Scientist: The target is a HAD family phosphatase from a Rhodothermaceae bacterium: MAAVIFDMDGVLVNSEPLHEKAQDIVCRRFGLDVPKSISPIFKGWTEDRVYEYIAEHFGTGSTNVETLIQAKHAAFASLVDELELIPGAAKLVKELYNLDIPLGLVTSATRADQERAFTKFGLFPYFSSVTTVEDVTEAKPHPQPFLTGAERLGVKPEECIVVEDSKYGVVSALRAGCYVLGLATTFSCDALDDAGAHAVFDSIEKVEPHIKELLSLAVS

The starting binder is: SMTLEEIVERYARLMRESYRRIRRRFDKAYERLREQMRTGEGGTPREILESYLEALEEIAEERGQANRFLLGRFREAVERHLEEMRRRGLWPR

A model of the two together, with the target as the first chain:
């Protein structure tokens, strides 16, 4: 039986603008003059890597990375009311659920952030499994997150369709043996294609009919 | 609902699209190799060749995954359709 596994950030929720805003708040609070022009290099980096880079290149040598990360989490939490869905995401989730397609979430987000987002948008009832960063010992692009997600759904990875917005998530899902759809909300279509996504789309509205074709479902 | 012919045509189209995409991936990897060998960008000739071989291995795995997935979906769709026809008494014995 086929299943669909969604990433959260950039696939279900439009969280990237809030992460950028939280970073700006932290950098201003700690007097870190980080140019906006370097933000693109942070795409897909872990939070630890981002703030290690910031501390190394813009800090004073005594700048504490853990303190920056804690401040970023507090700033992000204060912005959660501004969080928005990716257009079409909730509709697709509900449609697949109503068609009895097992749904899983595999996210690099913390459980706290995942629970805030899913509570805000009422998404919990639709998902059979949720895998967060705390549930794994290896991060994307390692296959473990998607292997774990497939196991929790009770399906083989080869029977899973994954929707991902980052090259690291695409590679992770491929290494797990999944069928991978790229959604170009964070990385470009070319970057997702180069990472090996089996098909790439620039919107959920275009992903929806393709998933339905793959599953032999009616396209309305 | 779909006819059996429509199911077959759908998966034939999906397979053709998959092969076209895989061909593009091979062509792109080869053109990158040619440019790197011409310019020296990407390291020594050994490093450039090793990078190309790694890309080819990845593409071969992607092809295998796509094939297995699409054939699995096709088999399941056909089996479901045939069972529905039998249940409704529409398929001659």
């Amino acid at each position: 039986m086929a299943a669909v596994i969604f990433d959260m950030d950039g696939v279900l929720v439009n969280s990237e603008p809030l992460h950028e805003k939280a970073q700006d708040i932290v950098c201003r609070r700690f007097g870190l003059d980080v140019p906006k022009s370097i933000s693109p290099i942070f795409k897909g980096w872990t939070e630890d890597r981002v703030y290690e880079y910031i501390a190394e290149h813009f800090g004073t040598g005594s700048t504490n990375v853990e303190t920056l990360i804690q401040a970023k989490h507090a700033a992000f939490a204060s912005l959660v009311d501004e969080l928005e869905l990716i257009p079409g995401a909730a509709k697709l989730v509900k449609e697949l659920y109503n068609l009895d397609i097992p749904l899983g979430l595999v996210t690099s987000a913390t459980r706290a952030d995942q629970e805030r987002a899913f509570t805000k948008f009422g998404l919990f009832p639709y998902f059979s499994s949720v895998t967060t960063v705390e549930d794994v010992t290896e991060a994307k692009p390692h296959p473990q997150p998607f292997l774990t997600g497939a196991e929790r759904l009770g399906v083989k990875p080869e029977e899973c369709i994954v929707v991902e917005d980052s090259k690291y998530g695409v590679v992770s899902a491929l290494r797990a043996g999944c069928y991978v759809l790229g959604l170009a909300t964070t990385f470009s279509c070319d970057a997702l294609d180069d990472a090996g996504a089996h098909a790439v789309f620039d919107s959920i509205e275009k992903v929806e009919p393709h998933i339905k074709e793959l599953l032999s479902l009616a396209v309305s | 609902s779909m006819t059996l012919e429509e199911i077959v045509e759908r998966y034939a189209r999906l397979m053709r699209e998959s092969y076209r995409r895989i061909r593009r991936r091979f062509d792109k990897a080869y053109e990158r190799l040619r440019e790197q060998m011409r310019t020296g960008e990407g390291g020594t000739p050994r490093e450039i060749l090793e990078s190309y071989l790694e890309a080819l291995e990845e593409i071969a795995e992607e092809r295998g995954q796509a094939n297995r997935f699409l054939l699995g979906r096709f088999r399941e769709a056909v089996e479901r359709h045939l069972e529905e026809m039998r249940r409704r008494g529409l398929w001659p014995r």

Colleague: Every structure and effect on binding here comes from computation, not experiment.

Scientist: In helix 2, the binder's Arg73 rests against target Ala2. How does R73M affect the predicted favourability of binding?

Colleague: It drops sharply, and no reliable pose emerges. Methionine keeps much of the length, so the lost charge may be what matters.

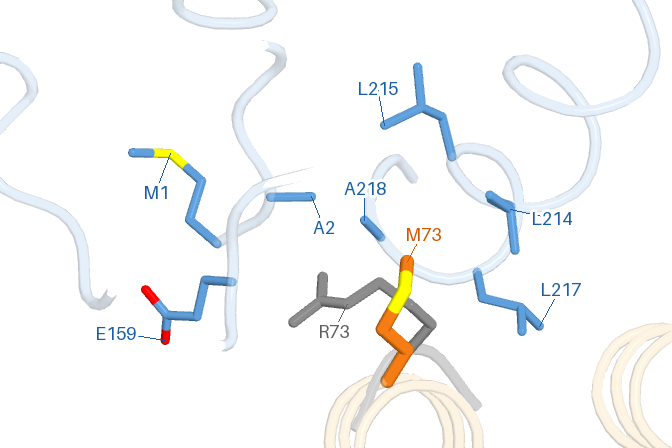
R73M near target Met1, Ala2 and Glu159, with the old side chain gray, the new one orange and target residues blue. In every panel, a dashed line is a polar contact in that particular model; a bond that most other predictions lack is treated as absent in the text.

Scientist: Binder Arg24, in helix 1, forms a salt bridge with target Asp193. What's the predicted outcome of R24K?

Colleague: No meaningful shift. The lysine makes no lasting contact, so that bridge seems dispensable.

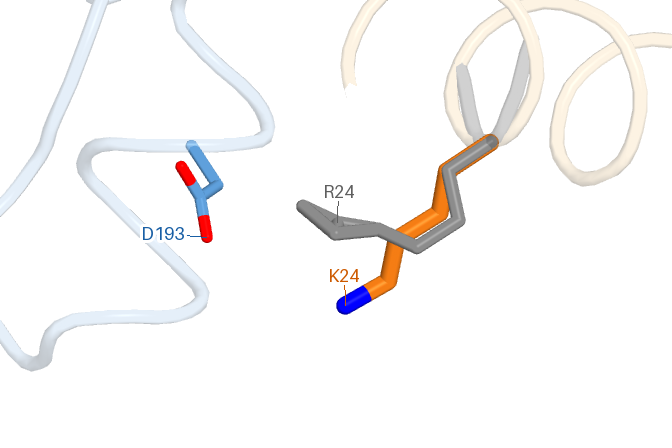
R24K beside target Asp193.

Scientist: Binder Arg10 leans on target Glu213. Should R10K count as a predicted downgrade?

Colleague: No, essentially a lateral move. Lysine keeps that contact and hydrogen-bonds to the target's Ser216 and Glu213 backbone. Either long, positive side chain seems to serve.

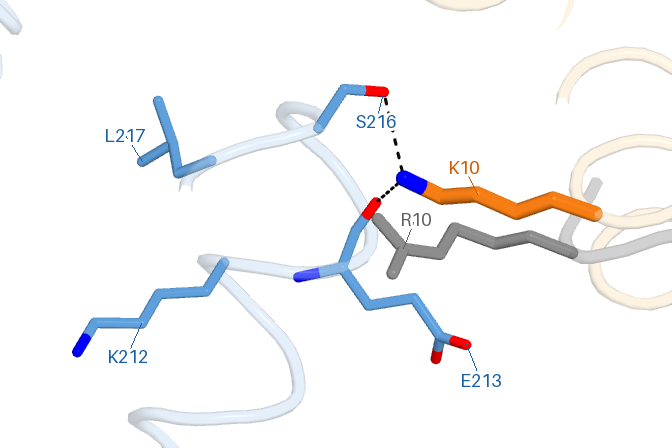
R10K with target Glu213, Ser216 and Leu217.

Scientist: Binder Ala66 just grazes target Tyr179 and His198. Would A66I be a gain or a loss?

Colleague: A large predicted loss, with no convincing placement of the binder. There may be too little room for a bulkier side chain.

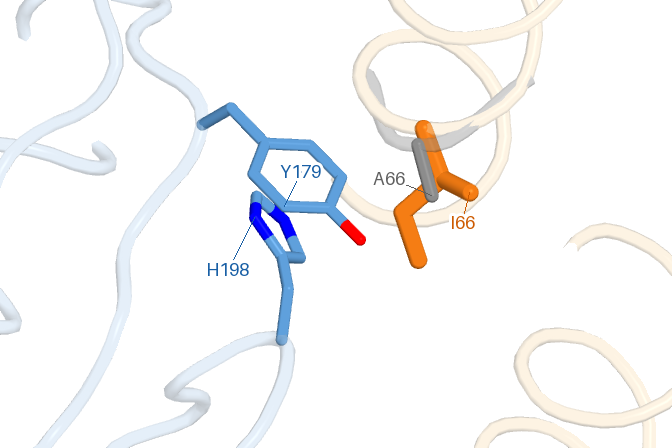
A66I with target Tyr179 and His198.

Scientist: Next come E62V, Q65V and E76R in helix 2. Glu62 contacts target Gly196, and Glu76 brushes target Met1. Gln65 lies against target Leu174 and Gly177, hydrogen-bonding to the leucine's backbone. Would binding be better or worse?

Colleague: Much worse, the prediction says. The pose becomes uncertain, and this round can't separate the three substitutions.

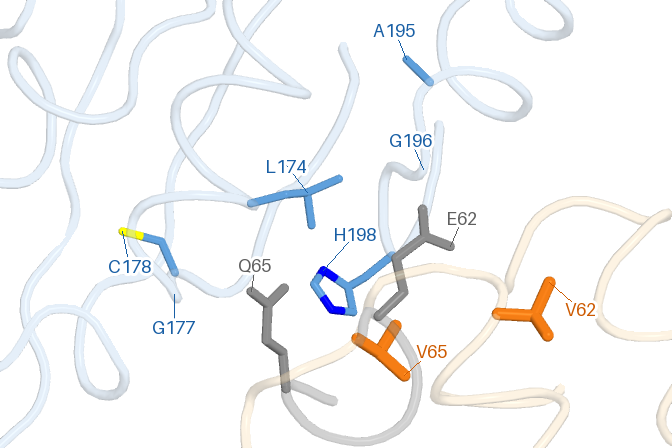
Q65V and E62V near target Leu174, Gly177, Gly196 and His198.

Scientist: Binder Arg13 forms a salt bridge with target Glu213, and binder Leu14 sits against target Leu214. What are R13I and L14E likely to do?

Colleague: Likely diminish binding greatly, with no dependable pose predicted. One removes a charge pair and the other puts an acid against a hydrophobic residue, so either could be responsible.

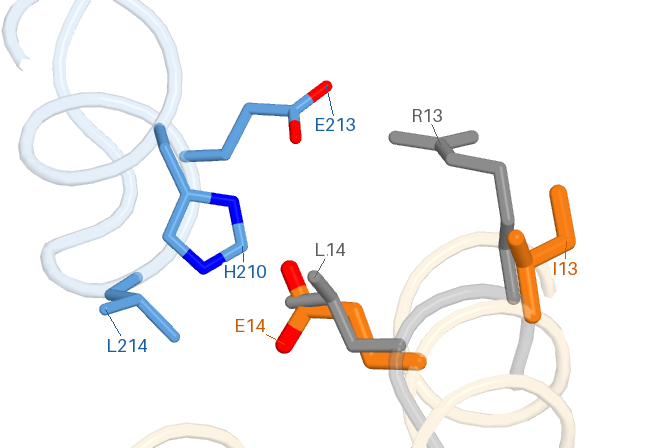
L14E and R13I, laid onto the earlier design's pose, with target His210, Glu213 and Leu214.

Scientist: Take R21V, Q65E and L70Y. Arg21 pairs with target Asp193 and hydrogen-bonds to the backbone of target Ala197 and His198. Gln65 bonds to target Leu174's backbone, and Leu70 touches target Tyr179. How is predicted favourability affected?

Colleague: It goes down, and the binder docks differently. Tyr70 bonds to target Glu159's backbone and meets target Ile161, Tyr179 and Leu214. But Val21 has no lasting contact and Glu65 sits near target Glu158. Lost bonds and charge repulsion plausibly outweigh the new packing.

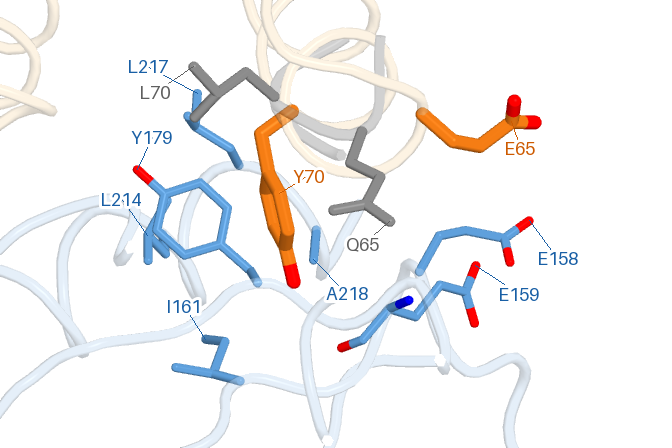
L70Y and Q65E with target Glu158, Glu159, Ile161, Tyr179 and Leu214.

Scientist: Now R10T, Q65S and F69M. Arg10 touches target Glu213, Gln65 touches target Leu174 and Gly177, and Phe69 covers target Glu159, Ile161, Tyr179 and Leu214. What's the outcome?

Colleague: A large predicted reduction, without a trustworthy pose. Losing the ring over that mostly hydrophobic patch may hurt, though two other contacting residues also shrink.

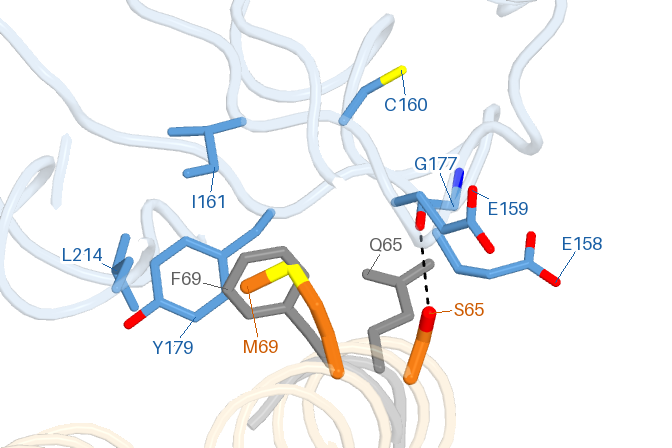
F69M and Q65S with target Glu159, Ile161, Gly177, Tyr179 and Leu214.

Scientist: Binder Arg25 hydrogen-bonds to target Asp194's backbone, while Glu62 and Gln65 meet target Gly196 and Leu174. Is the variant with R25I, E62D and Q65L a downgrade?

Colleague: Yes, a severe one by prediction, and its placement is unresolved. Isoleucine and leucine can't make the old side-chain hydrogen bonds, which may contribute.

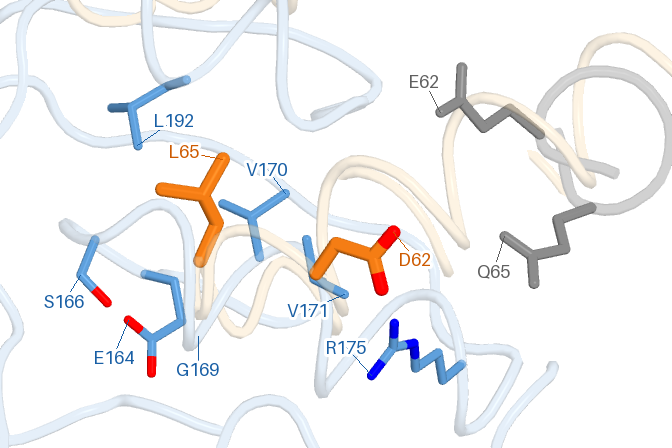
Q65L and E62D, laid onto the earlier design's pose, with target Val170, Val171, Arg175 and Leu192.

Scientist: Binder Arg21 and Arg25 engage target Asp193, Asp194, Ala197 and His198. Would R21Y with R25G be a gain or a loss?

Colleague: A heavy predicted loss, with no clear binding mode. Two positive charges vanish from beside an acidic stretch, and glycine may also loosen helix 1.

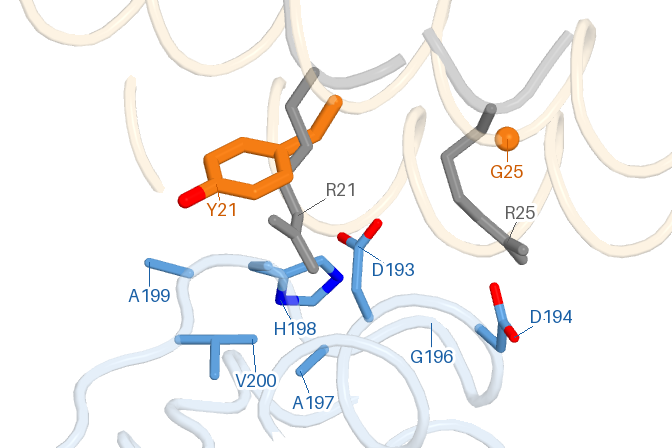
R21Y and R25G with target Asp193, Asp194, Ala197 and His198.

Scientist: Binder Arg80 only skims target Leu215 and Ser216. Better or worse after R80N?

Colleague: Neither, predicted binding is similar. Asparagine holds no contact, and the position looks peripheral. The starting design remains the incumbent.

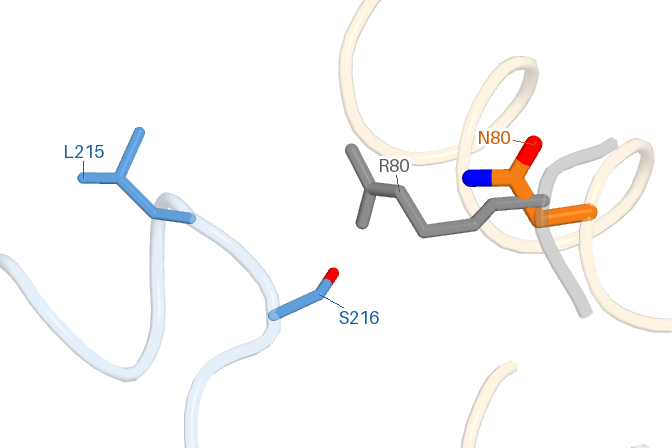
R80N with target Leu215 and Ser216.

Scientist: What's E62V alone likely to do, given binder Glu62's contact with target Gly196?

Colleague: Likely enhance binding, and this predicted gain makes it the incumbent. Val62 nestles against target Leu174, Gly196 and His198, with a backbone hydrogen bond involving His198. A compact hydrophobic side chain probably suits this spot better than an acid. Binder Arg21 and Arg24 lose their bridges to target Asp193, yet the design still comes out ahead.

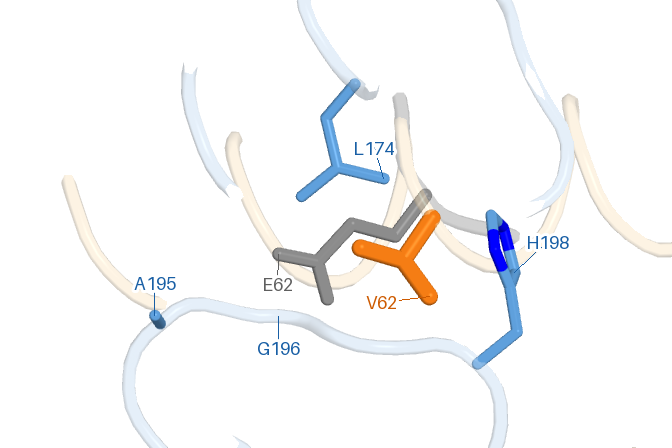
E62V with target Leu174, Ala195, Gly196 and His198.

Scientist: On that incumbent, consider L14Q, R25K and F69L. Arg25 now bridges to target Asp193 and bonds to the backbone of target Gly196 and Ala197. Leu14 touches target Leu214, and Phe69 covers the target's Ile161 and Tyr179 patch. How does predicted favourability respond?

Colleague: It falls steeply, leaving no credible pose. Lysine keeps the charge but offers fewer hydrogen bonds, and both hydrophobic contacts could weaken. The shares of blame are unknown.

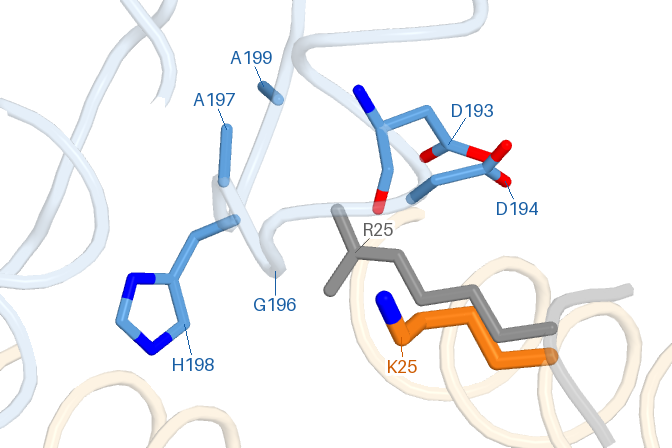
R25K, laid onto the earlier design's pose, with target Asp193, Gly196 and Ala197.

Scientist: Next are V62T, Q65L and F69M. Val62 lies against target Leu174, Gly196 and His198, Gln65 against target Gly177, and Phe69 on its patch. What's the outcome?

Colleague: A large predicted reduction, with no settled pose. Threonine adds polarity where valine packed. Every variant lacking Phe69 has also fared badly, though always with other substitutions present.

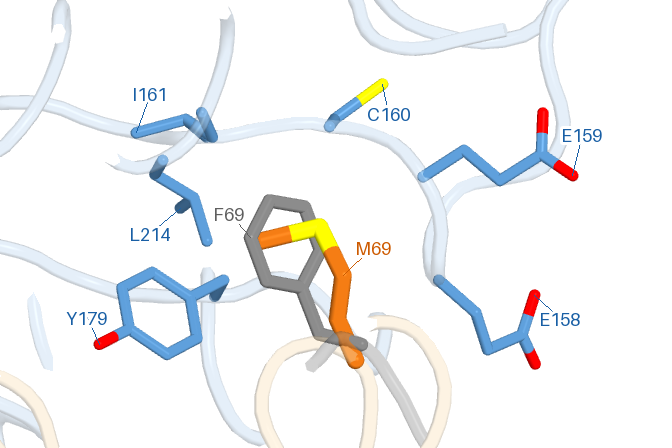
F69M with target Glu159, Ile161, Tyr179 and Leu214.

Scientist: Binder Glu58 and Gly72, in helix 2, have no consistent target contact. Is E58L with G72N a downgrade from the incumbent?

Colleague: No, a predicted upgrade, and both carry forward. Leu58 reaches target Gly196, and Asn72 grazes target Glu159. Binder Arg73 gains a salt bridge to that glutamate, although binder Glu76 also comes close to its like charge. The extra packing or the bridge could explain it, but neither substitution is isolated.

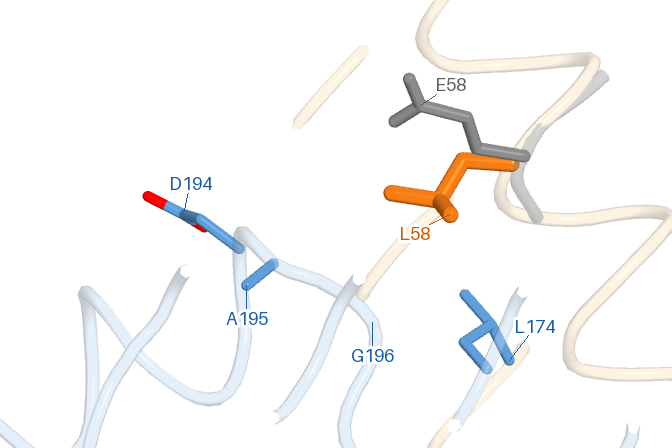
E58L with target Leu174, Asp194, Ala195 and Gly196.

Scientist: Now M15F, Q65V and A66H. Met15 has no regular contact. Gln65 bonds to target Leu174's backbone and touches target His198, while Ala66 skims target Tyr179 and His198. Gain or loss?

Colleague: A large predicted loss, with a shifted pose. Phe15 stays out of contact, Val65 touches only target His198, and His66 makes a backbone hydrogen bond with that residue. Binder Tyr11 loses its bond to target Leu214's backbone. As with A66I, crowding at position 66 is a reasonable suspect.

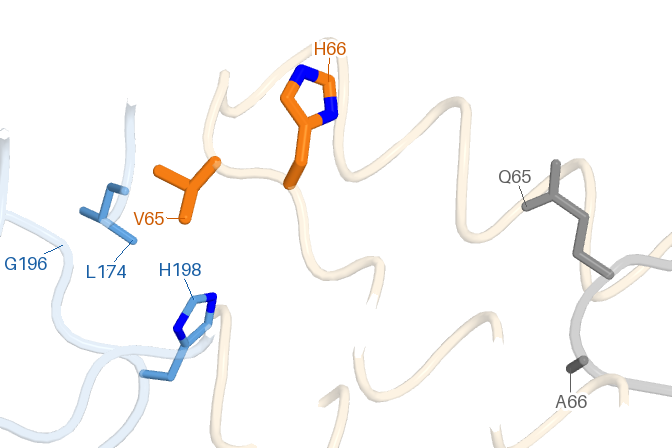
Q65V and A66H with target Leu174, Gly196 and His198, the old binder laid onto the new pose.

Scientist: Take A55S, Q65V and W91E. Gln65 has those same contacts with target Leu174 and His198, while Ala55 in helix 2 and Trp91 in a loop have no stable ones. Better or worse?

Colleague: Better, by prediction, and all three are kept. Val65 fits against target Leu174, Gly177, Cys178 and His198, and binder Glu61 now reaches Leu174 too. Ser55 and Glu91 make no lasting contacts, so valine's packing is the likeliest reason, though it isn't isolated. Its earlier setbacks may reflect its companions or the different background.

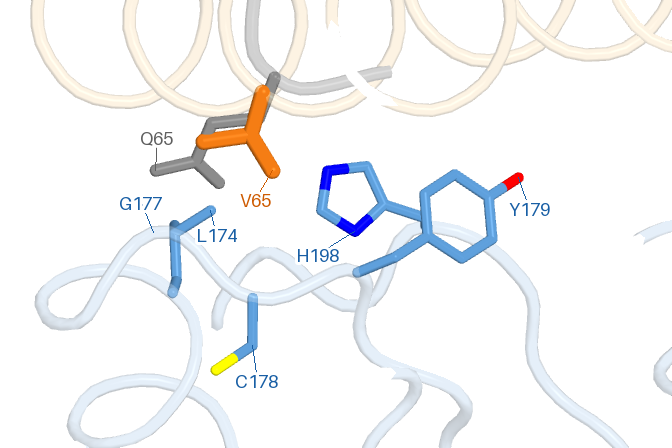
Q65V with target Leu174, Gly177, Cys178, Tyr179 and His198.

Scientist: Which design comes out best overall?

Colleague: That one, carrying A55S, E58L, E62V, Q65V, G72N and W91E. It is predicted to bind far better than the start, with a confidently modelled interface: SMTLEEIVERYARLMRESYRRIRRRFDKAYERLREQMRTGEGGTPREILESYLESLELIAEVRGVANRFLLNRFREAVERHLEEMRRRGLEPR

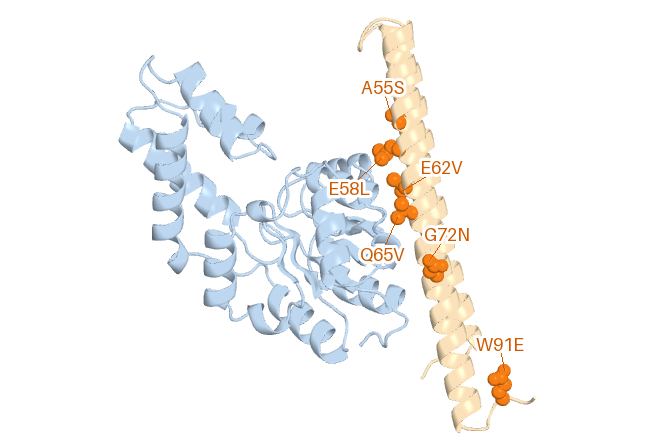
The final complex, with the target pale blue, the binder pale orange and side chains that differ from the start as orange spheres.

Scientist: So what does this target want from a binder?

Colleague: The predictions favor hydrophobic contacts along helix 2. Leu58, Val62 and Val65 cover the target surface around Leu174, Gly196 and His198, and Phe69 covers target Ile161, Tyr179 and Leu214. Only Val62's benefit is shown by a lone substitution.

Around these, they favor positive side chains facing the target's acids: binder Arg13 at Glu213, Arg25 at Asp193, Lys28 at Asp194 and Arg73 at Glu159. Binder Tyr11 and Leu14 hold the region around target Leu214, and binder Arg21 rests on target Ala199. Binder positions 10 and 24 accept lysine, and 80 accepts asparagine.

They disfavor bulk at binder position 66 and methionine at 73. On weaker evidence, from combined substitutions, they also disfavor polar residues at 14, an acid at 65, and giving up Arg21, Arg25 or Phe69.